Antibody Fv substitutions against a Roseobacteraceae pentapeptide repeat-containing protein

A phenylalanine on a target loop sat among charged side chains, with both antibody chains resting against it. The target was a pentapeptide repeat-containing protein from Roseobacteraceae, and the sequence used may represent one domain of it.

Target sequence: MKFDVKAASILSFALFAFTPMALAQMGAPTNRCDAKPRAGIDWHGCDLSHQDLSGVDLQGANLQGAKLSAAKLRGANLSKSDLREAELLGADLQNVDFSGADLRGAFLTKAQLGNNNFEGTLLEGAYFNNFQVCAVGSVGACK

Starting Fv: VH: EVTLKESGPALVKPTQTLTLTCTFSGFSLTTYSVGVGWIRQPPGKALEWLANIWYNDDKYYNPSLKNRLTISKDTSKNQVVLTMTNMDPVDTATYYCARSTYIPIDVWGQGTMVTVSS VL: DIQMTQSPSSLSASVGDRVTITCLASEDITDWLAWYQQKPGKAPKLLIYAADYLQSGVPSRFSGSGSGTDYTLTISSLQPEDFATYYCQQSGARVWTFGGGTKVEIK

Computed backbone of the complex, before any changes:
Amino acid sequence: MKFDVKAASILSFALFAFTPMALAQMGAPTNRCDAKPRAGIDWHGCDLSHQDLSGVDLQGANLQGAKLSAAKLRGANLSKSDLREAELLGADLQNVDFSGADLRGAFLTKAQLGNNNFEGTLLEGAYFNNFQVCAVGSVGACK
Amino acid sequence: EVTLKESGPALVKPTQTLTLTCTFSGFSLTTYSVGVGWIRQPPGKALEWLANIWYNDDKYYNPSLKNRLTISKDTSKNQVVLTMTNMDPVDTATYYCARSTYIPIDVWGQGTMVTVSS
Amino acid sequence: DIQMTQSPSSLSASVGDRVTITCLASEDITDWLAWYQQKPGKAPKLLIYAADYLQSGVPSRFSGSGSGTDYTLTISSLQPEDFATYYCQQSGARVWTFGGGTKVEIK
């Protein structure tokens, strides 16, 4: 199985061009946080703070517990992603599609929201900009 | 109303193991992004964070004390237990349990004084 | 772990004074910074979280500011009930740390 180096499985600091042993550890847990953004990416627990992820396709991504504080996500597609307990303090979330995403327990205080799709989004326990902690049963809107 | 209360011995001899129980009410340790933590304060000194246990059983410890600390929870009893091994007179302090969240400590117990002496 | 350097360690002030307390983090904590007030013999009380959000029930004379590694607590007009010890605390990492505290005393 070959994650193609050109397919953005970029391991810029741990691996060298062509040795079967050096490349055999591709996809190792220490390198998955450096992978290029794509739909379905596994970035759970990754520190992505301050990163520019504007406009990227992260549909269905696993971002559970990810640190996204001050990240730029303007216009990103986060539909159907797992963002449970994600740290989004101060992130730019304008124009983000959250449809069907799981935001339960996420921290969105100071996040820049606007023109967002929250259809079907799970929001129980999320912290929003107005000090509101979303109640049990919050789907699509914080109750 | 959310409350937390510490219980355990007031006096411990050097080398003994301290066991403290936090009994809480007004919230469940099954709620997303909620945990219980322990903080201590030696007399006249600064606050020192010891450990957190989160709703999903994730546990984090003060690195300078991690070999001596164990934290556990019993969600059905609304209790969290802290165990600290090899107690020394420098560990004399008020021990607080507290509700841990992203903000990050919003409710504190009253604290319990633990004295370590021969 | 992230070290928090709080200054000054103590200060003397009069009622009505503007008081400023600072905390420096050893690395960027992205506004994951809280301030607590503690009176003698009492548990601490949360004042401010997320660097500048005022906890419910806390008087508006308290404010927080700063970003990155540098954070400040300001009391705009000190009141008699504000003589206490103040602590900052970071939650930018899962391992939490408190500052060393600032004792605010009557002049």
């Amino acid at each position: 199985m070959k994650f193609d180096v050109k397919a953005a499985s970029i391991l810029s600091f741990a691996l060298f061009a062509f040795t079967p042993m050096a490349l055999a550890q591709m996809g190792a847990p220490t390198n998955r946080c450096d992978a290029k953004p794509r739909a379905g990416i596994d970035w759970h627990g990754c520190d992505l703070s301050h990163q520019d992820l504007s406009g990227v396709d992260l549909q269905g991504a696993n971002l559970q517990g990810a640190k996204l504080s001050a990240a730029k996500l303007r216009g990103a597609n986060l539909s159907k992603s797992d963002l449970r307990e994600a740290e989004l303090l101060g992130a730019d979330l304008q124009n983000v599609d959250f449809s069907g995403a799981d935001l339960r327990g996420a921290f969105l205080t100071k996040a820049q929201l606007g023109n967002n799709n929250f259809e079907g989004t799970l929001l129980e326990g999320a912290y929003f900009n107005n000090f509101q902690v979303c109640a049990v049963g919050s789907v699509g809107a914080c109750k | 109303e959310v409350t937390l209360k510490e219980s355990g011995p007031a006096l411990v001899k050097p080398t003994q193991t301290l066991t403290l129980t936090c009994t809480f009410s007004g919230f469940s340790l099954t709620t997303y992004s909620v945990g219980v933590g322990w903080i201590r304060q030696p007399p006249g000194k600064a606050l020192e964070w010891l450990a957190n246990i989160w709703y999903n059983d994730d546990k984090y410890y003060n690195p300078s004390l991690k070999n001596r600390l164990t934290i556990s929870k019993d969600t059905s009893k609304n209790q969290v237990v802290l165990t600290m091994t090899n107690m020394d007179p420098v560990d004399t302090a008020t021990y607080y349990c507290a509700r841990s969240t992203y903000i990050p400590i919003d409710v504190w117990g009253q604290g319990t004084m633990v004295t370590v002496s021969s | 772990d992230i070290q928090m350097t709080q200054s000054p360690s103590s200060l003397s002030a009069s009622v009505g004074d503007r008081v400023t307390i600072t905390c420096l983090a050893s690395e960027d904590i992205t506004d994951w910074l809280a301030w607590y007030q503690q009176k003698p013999g009492k548990a601490p009380k949360l004042l401010i979280y997320a660097a500048d959000y005022l906890q419910s029930g806390v008087p508006s004379r308290f404010s927080g500011s700063g970003s990155g590694t540098d954070y400040t607590l300001t009391i705009s007009s000190l009141q008699p009930e504000d003589f206490a010890t103040y602590y900052c605390q970071q939650s930018g990492a899962r391992v939490w740390t408190f500052g060393g505290g600032t004792k605010v005393e009557i002049k």

All structures were computed, and every statement about binding is a prediction from a modelled interface rather than a measurement. Numbering runs sequentially along each chain, without an antibody numbering scheme. Each candidate was made from the incumbent, the best design up to that point, and compared with it.

Candidate 1. Heavy-chain Y55W replaced a CDR-H2 tyrosine that lay against target Glu85 and hydrogen-bonded to it. In silico, the substitution was expected to lower affinity, and it was dropped. No reliable pose emerged, so the new contacts were unknown. The larger indole may have been unable to present its hydrogen-bond donor to the carboxylate in the space available.

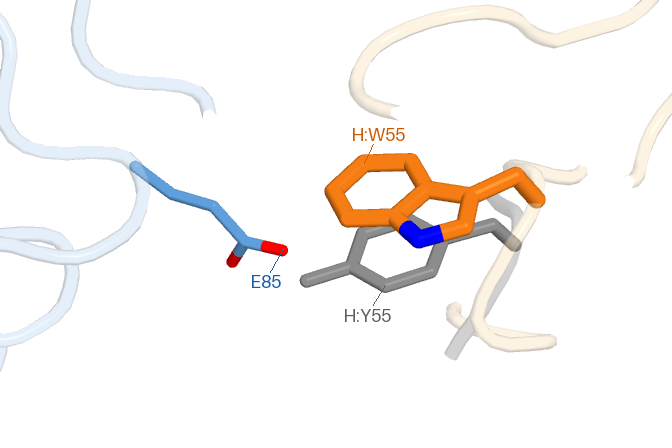
Heavy-chain Y55W beside target Glu85, with the old side chain in gray, the new one in orange and the target in blue. These views use one predicted model apiece and draw its polar contacts as dashes; only those that persist from model to model count as bonds in the text.

Candidate 2. Light-chain A50Q lengthened a CDR-L2 alanine whose backbone hydrogen-bonded to target Lys110. Per the model, it probably lowered affinity sharply, and alanine stayed. The Fv could not be placed with confidence. A backbone bond gains nothing from a longer side chain, and glutamine may have crowded a close approach to the target.

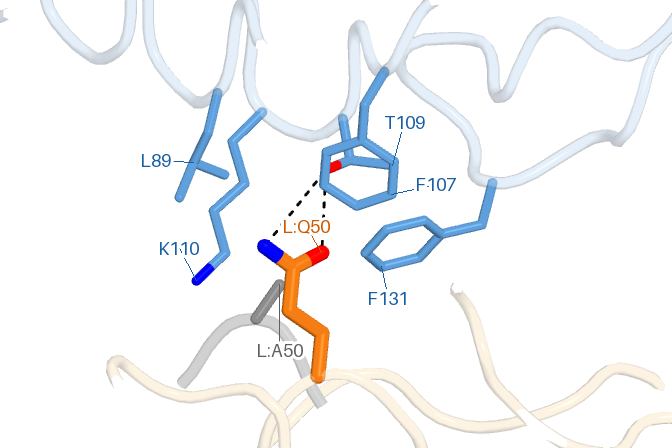
Light-chain A50Q with target Leu89, Phe107, Thr109, Lys110 and Phe131.

Candidate 3. Light-chain W32F altered a CDR-L1 tryptophan that hydrogen-bonded to target Ser69 and covered target Glu87, Leu89 and Phe107. Against the incumbent, predicted binding was weaker, and the candidate was set aside. Its pose was uncertain. Phenylalanine has a smaller ring and no side-chain donor, and either difference could have mattered.

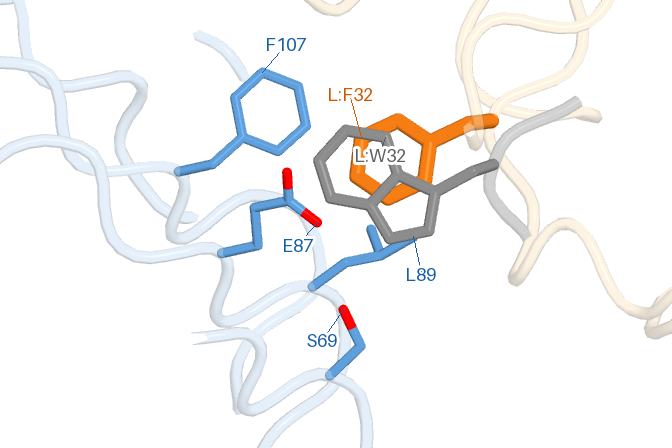
Light-chain W32F with target Ser69, Glu87, Leu89 and Phe107.

Candidate 4. Light-chain W32N put a small amide in place of the same tryptophan, which spanned target Ser69, Glu87, Leu89 and Phe107. In silico, affinity fell steeply, so tryptophan remained. There was no dependable pose to inspect. The larger penalty than with phenylalanine suggested that aromatic surface mattered over this partly hydrophobic patch.

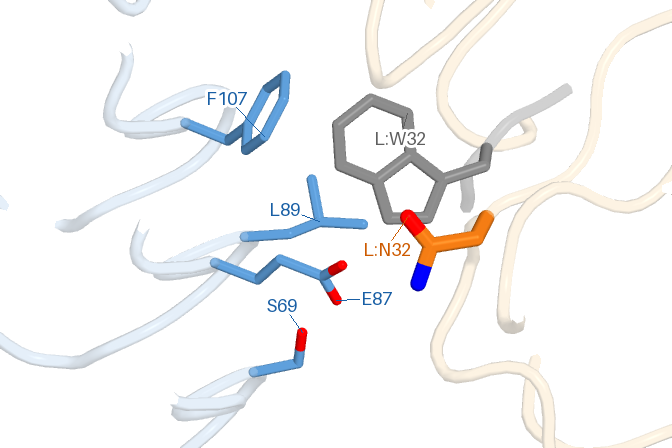
Light-chain W32N with target Ser69, Glu87, Leu89 and Phe107.

Candidate 5. Light-chain G92R added a side chain to a CDR-L3 glycine whose only contact was a backbone hydrogen bond to target Lys67. Per the model, it probably boosted affinity, and this candidate became the incumbent. Arginine kept the backbone bond, formed a salt bridge with target Asp47 and hydrogen-bonded to target Ser49. Heavy-chain Tyr32 also gained contact with target Gly105. The new polar contacts apparently outweighed the cost of placing a positive charge near target Lys67.

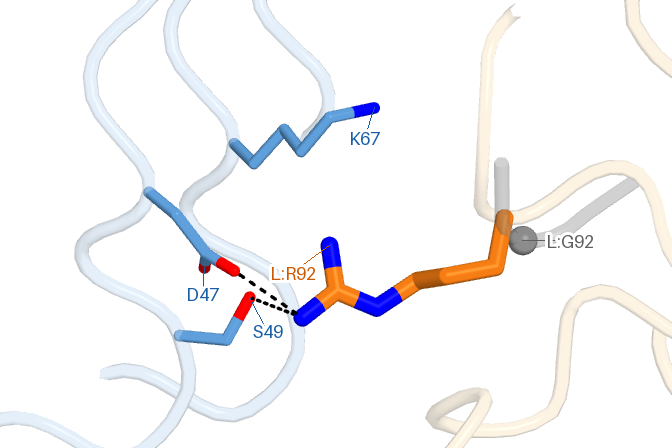
Light-chain G92R with target Asp47, Ser49 and Lys67.

Candidate 6. Heavy-chain Y32H changed a CDR-H1 tyrosine that hydrogen-bonded to target Arg104 and rested on target Arg104, Gly105 and Glu124. Relative to the incumbent, computed binding was far weaker, and tyrosine was retained. Histidine still touched target Arg104 but hydrogen-bonded to target Glu85 instead, leaving the other two residues uncovered. The new bond probably could not make up for the reach of the larger ring.

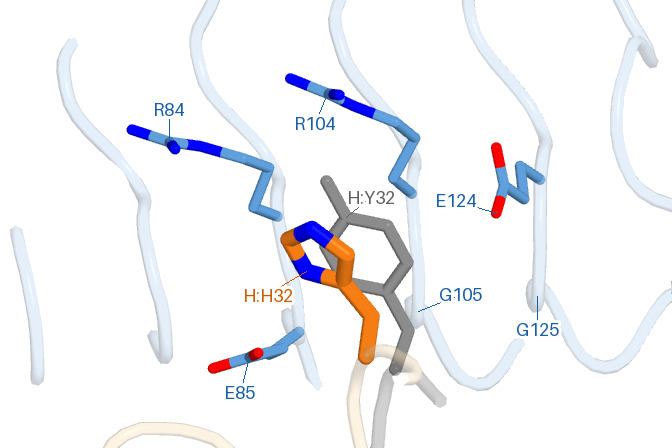
Heavy-chain Y32H with target Glu85, Arg104, Gly105 and Glu124.

Candidate 7. Heavy-chain Y102R replaced a CDR-H3 tyrosine that hydrogen-bonded to the backbone of target Glu85 and Gly105 and lay against target Phe107 and Tyr127. In silico, affinity was about unchanged, and the incumbent stood. Arginine kept both aromatic contacts and formed a salt bridge with target Glu87. However, the backbone bonds disappeared, light-chain Arg94 lost its own bridge to that glutamate, and heavy-chain Tyr32 lost its bond to target Arg104 and its contact with target Glu124. Gains and losses seemed to cancel.

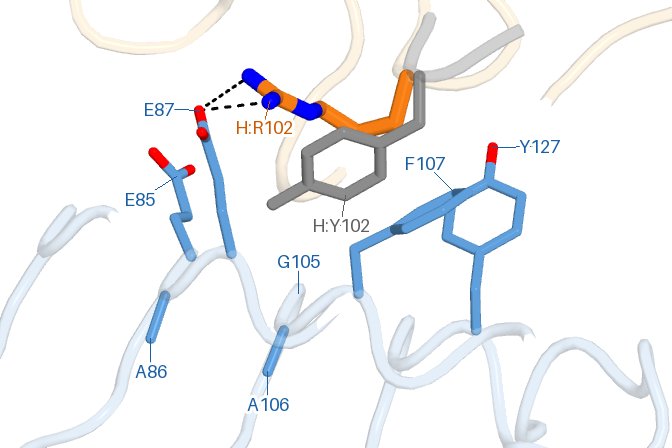
Heavy-chain Y102R with target Glu85, Glu87, Gly105, Phe107 and Tyr127.

Candidate 8. Heavy-chain S33N enlarged a CDR-H1 serine that hydrogen-bonded to the backbone of target Gly105. Per the model, it probably reduced affinity, and it was not kept. Asparagine preserved that bond, added one to the backbone of target Gly125 and touched target Gly105, Phe107 and Tyr127. Light-chain Arg92 settled against target Lys67, while heavy-chain Tyr32 lost its bond to target Arg104. These changes were mostly gains and did not readily explain the result.

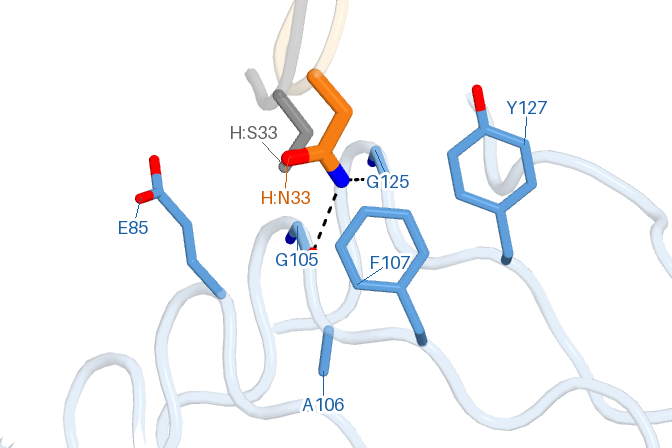
Heavy-chain S33N with target Gly105, Phe107, Gly125 and Tyr127.

Candidate 9. Light-chain D31Y exchanged a CDR-L1 aspartate, salt-bridged to target Lys110, for a neutral aromatic residue. Compared with the incumbent, predicted binding was much weaker, and aspartate stayed. Tyrosine leaned on target Leu89, but the bridge was gone, as were the backbone bond from light-chain Ala50 to target Lys110 and the bridge from light-chain Arg94 to target Glu87. Hydrophobic contact appeared a poor trade for the polar network around the lysine.

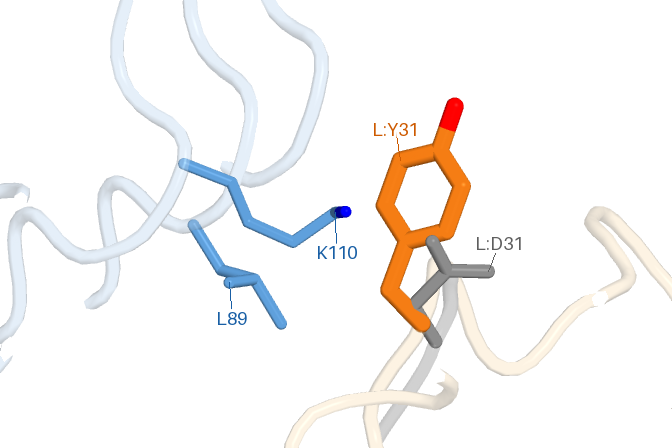
Light-chain D31Y with target Leu89 and Lys110.

Candidate 10. Light-chain W32F was tried with light-chain Arg92 now present, the tryptophan still bonding to target Ser69 and covering target Glu87, Leu89 and Phe107. In silico, affinity dropped sharply, and the substitution was discarded. Phenylalanine kept the packing partners but lost the hydrogen bond. Light-chain Arg92 gained a bridge to target Glu87 and gave up its backbone bond to target Lys67, suggesting that the smaller ring also disturbed the neighbouring loop.

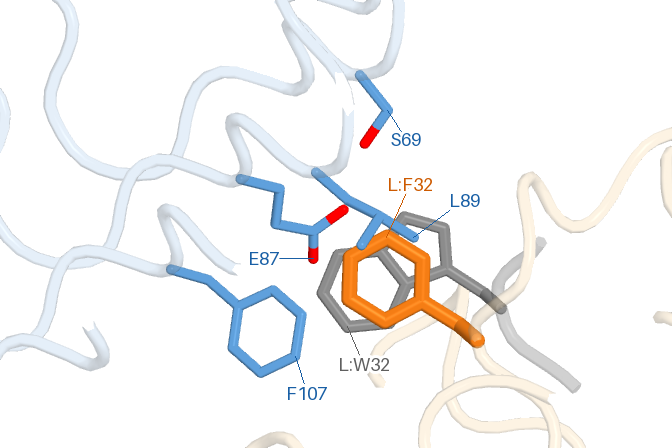
Light-chain W32F with target Ser69, Glu87, Leu89 and Phe107.

Candidate 11. Heavy-chain I103R replaced a CDR-H3 isoleucine that only grazed target Phe107 and Tyr127. Per the model, it probably lowered affinity, and the incumbent held. Arginine left those rings for a salt bridge with target Glu87, while light-chain Arg94 switched from that glutamate to target Glu85. Light-chain Arg92 lost its backbone bond to target Lys67, although heavy-chain Thr101 and light-chain Tyr49 gained contact with target Tyr127. The added charge may simply have competed for an acid that already had a partner.

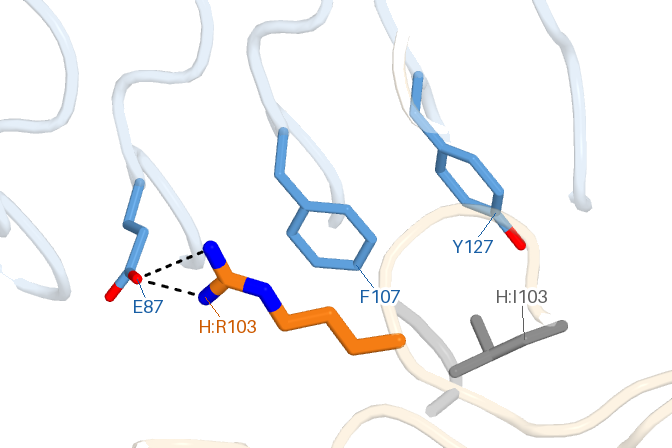
Heavy-chain I103R with target Glu87, Phe107 and Tyr127.

Candidate 12. Heavy-chain Y55H put a smaller ring in place of the CDR-H2 tyrosine that touched and hydrogen-bonded to target Glu85. Against the incumbent, modelled binding was stronger, and the substitution was carried forward with light-chain G92R. Histidine kept the hydrogen bond without the packing. Heavy-chain Ser33 now bonded to the same glutamate through both backbone and side chain, and heavy-chain Tyr32 lay against it, although light-chain Arg92 lost its bond to target Ser49. Unlike tryptophan, the compact donor probably let CDR-H1 close around the carboxylate.

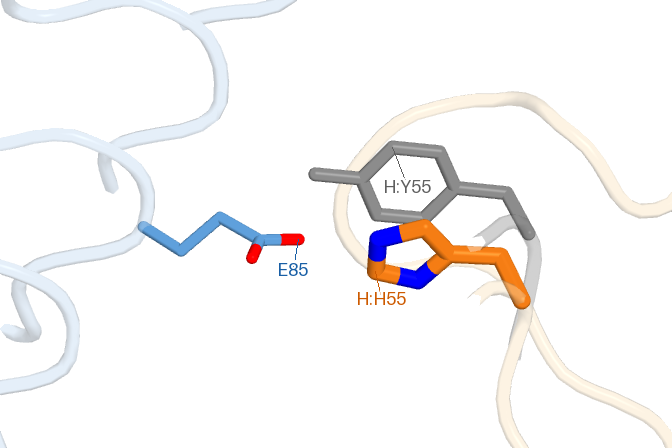
Heavy-chain Y55H with target Glu85.

Candidate 13. Heavy-chain I103F changed the CDR-H3 isoleucine, which in this incumbent touched only target Phe107. In silico, affinity rose, and the candidate became the incumbent. Phenylalanine reached both Phe107 and Tyr127 of the target. Heavy-chain His55 also settled against target Glu85, while light-chain Arg94 came near the like charge of target Lys67. A broad, uncharged ring likely suited the aromatic pair better than isoleucine or arginine had.

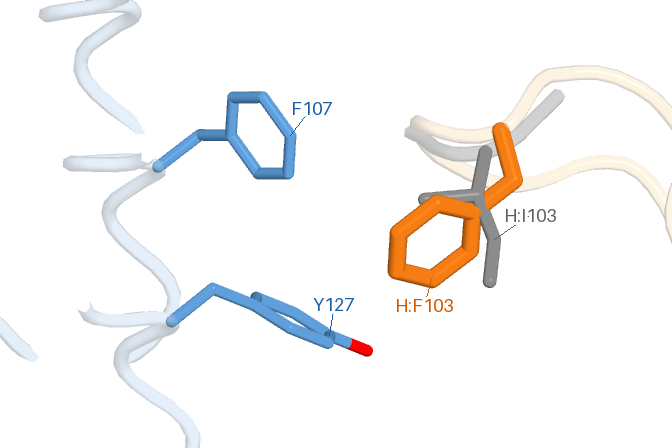
Heavy-chain I103F with target Phe107 and Tyr127.

Candidate 14. Light-chain D52W replaced the CDR-L2 aspartate that formed a salt bridge with target Lys110. Per the model, it probably cut affinity greatly, and it was dropped. No trustworthy pose was obtained. Loss of charge pairing was a plausible cause, as at light-chain position 31, though the added bulk could also have contributed.

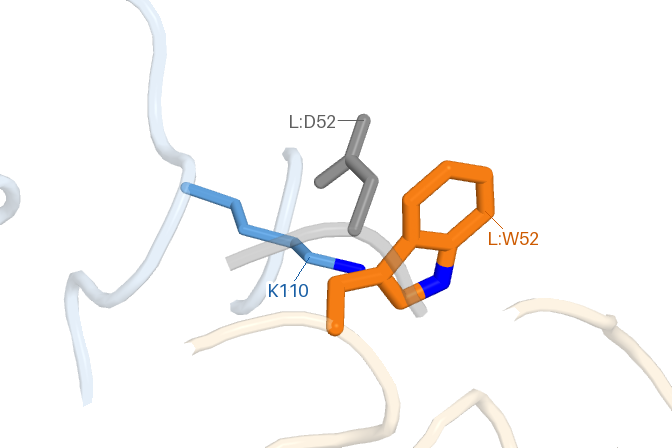
Light-chain D52W with target Lys110.

Candidate 15. Light-chain W32Y placed a phenol where the indole bonded to target Ser69 and covered target Glu87, Leu89 and Phe107. Relative to the incumbent, predicted binding was far weaker, and tryptophan stayed. Tyrosine kept all those contacts except the one with target Glu87. Light-chain Arg94 lost its bridge to that glutamate and moved away from target Lys67, heavy-chain Tyr102 lost its bond to target Gly105, and light-chain Arg92 regained target Ser49. A ring with a donor was apparently insufficient, which pointed to the size and shape of the indole.

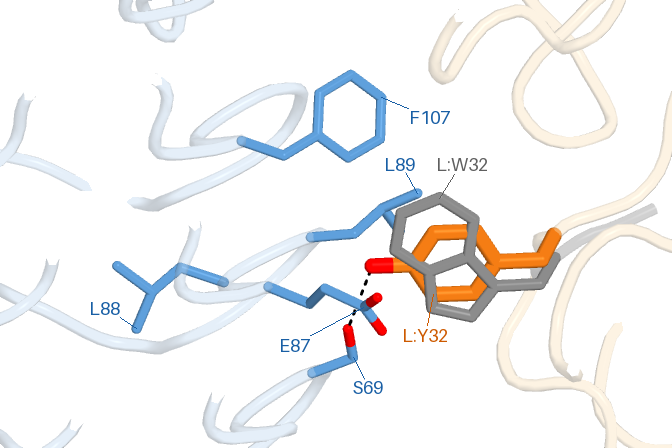
Light-chain W32Y with target Ser69, Glu87, Leu89 and Phe107.

Candidate 16. Heavy-chain Y102R was tried with heavy-chain Y55H+I103F now in place. The tyrosine still bonded to the backbone of target Glu85 and Gly105 and touched target Phe107 and Tyr127. In silico, affinity fell steeply, and the incumbent stood. Arginine again lost the backbone bonds and took target Glu87 from light-chain Arg94, which also moved away from target Lys67. This time it touched target Glu87 and Phe107 but missed Tyr127. The neighbouring heavy-chain Phe103 may have limited its options, but the two intervening substitutions were not tested separately with this arginine.

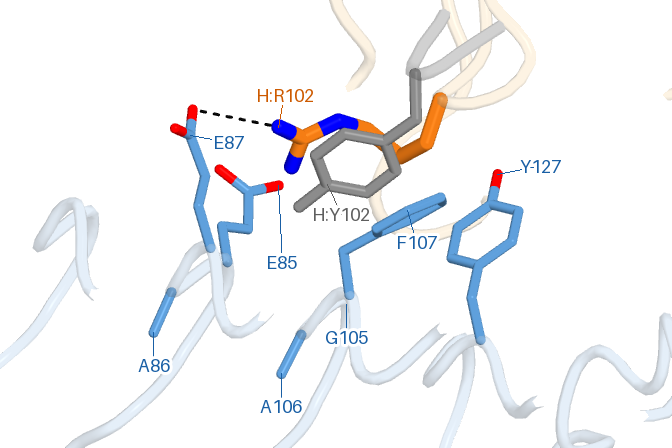
Heavy-chain Y102R with target Glu85, Glu87, Gly105, Phe107 and Tyr127.

The best design overall was candidate 13, carrying light-chain G92R and heavy-chain Y55H+I103F. Its predicted binding was far stronger than that of the starting Fv, and its interface was modelled with confidence.

Final Fv: VH: EVTLKESGPALVKPTQTLTLTCTFSGFSLTTYSVGVGWIRQPPGKALEWLANIWHNDDKYYNPSLKNRLTISKDTSKNQVVLTMTNMDPVDTATYYCARSTYFPIDVWGQGTMVTVSS VL: DIQMTQSPSSLSASVGDRVTITCLASEDITDWLAWYQQKPGKAPKLLIYAADYLQSGVPSRFSGSGSGTDYTLTISSLQPEDFATYYCQQSRARVWTFGGGTKVEIK

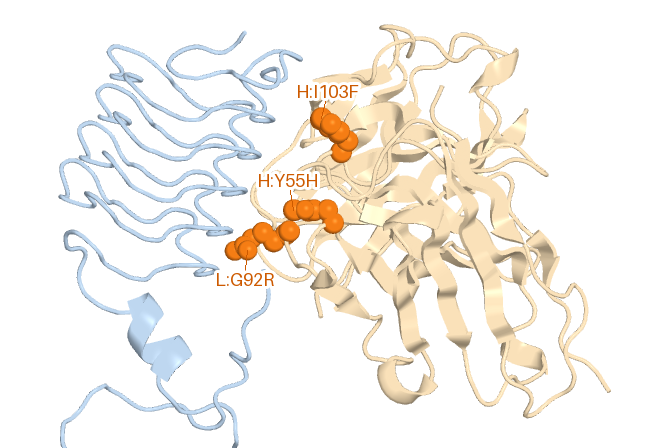
The whole final complex, with the target in pale blue, the Fv in pale orange and the side chains that differ from the start as orange spheres.

The predictions favored aromatic cover for the target's hydrophobic residues: light-chain Trp32 over target Leu89 and Phe107, and heavy-chain Tyr102 and Phe103 against target Phe107 and Tyr127. Around target Glu85 they favored compact donors, heavy-chain His55 and Ser33, with heavy-chain Tyr32 extending across target Arg104 and Gly105. They also favored matched charges, with light-chain Asp31 and Asp52 at target Lys110, light-chain Arg92 at target Asp47, and light-chain Arg94, itself never varied, at target Glu87.

The predictions disfavored smaller side chains at position 32 of either chain, added bulk at light-chain position 50 or heavy-chain positions 33 and 55, and aromatic replacements for the two aspartates. Arginine at heavy-chain position 102 or 103 displaced an existing partner of target Glu87 and was at best neutral for computed affinity. Added contacts tended to help when they left the surrounding network largely intact.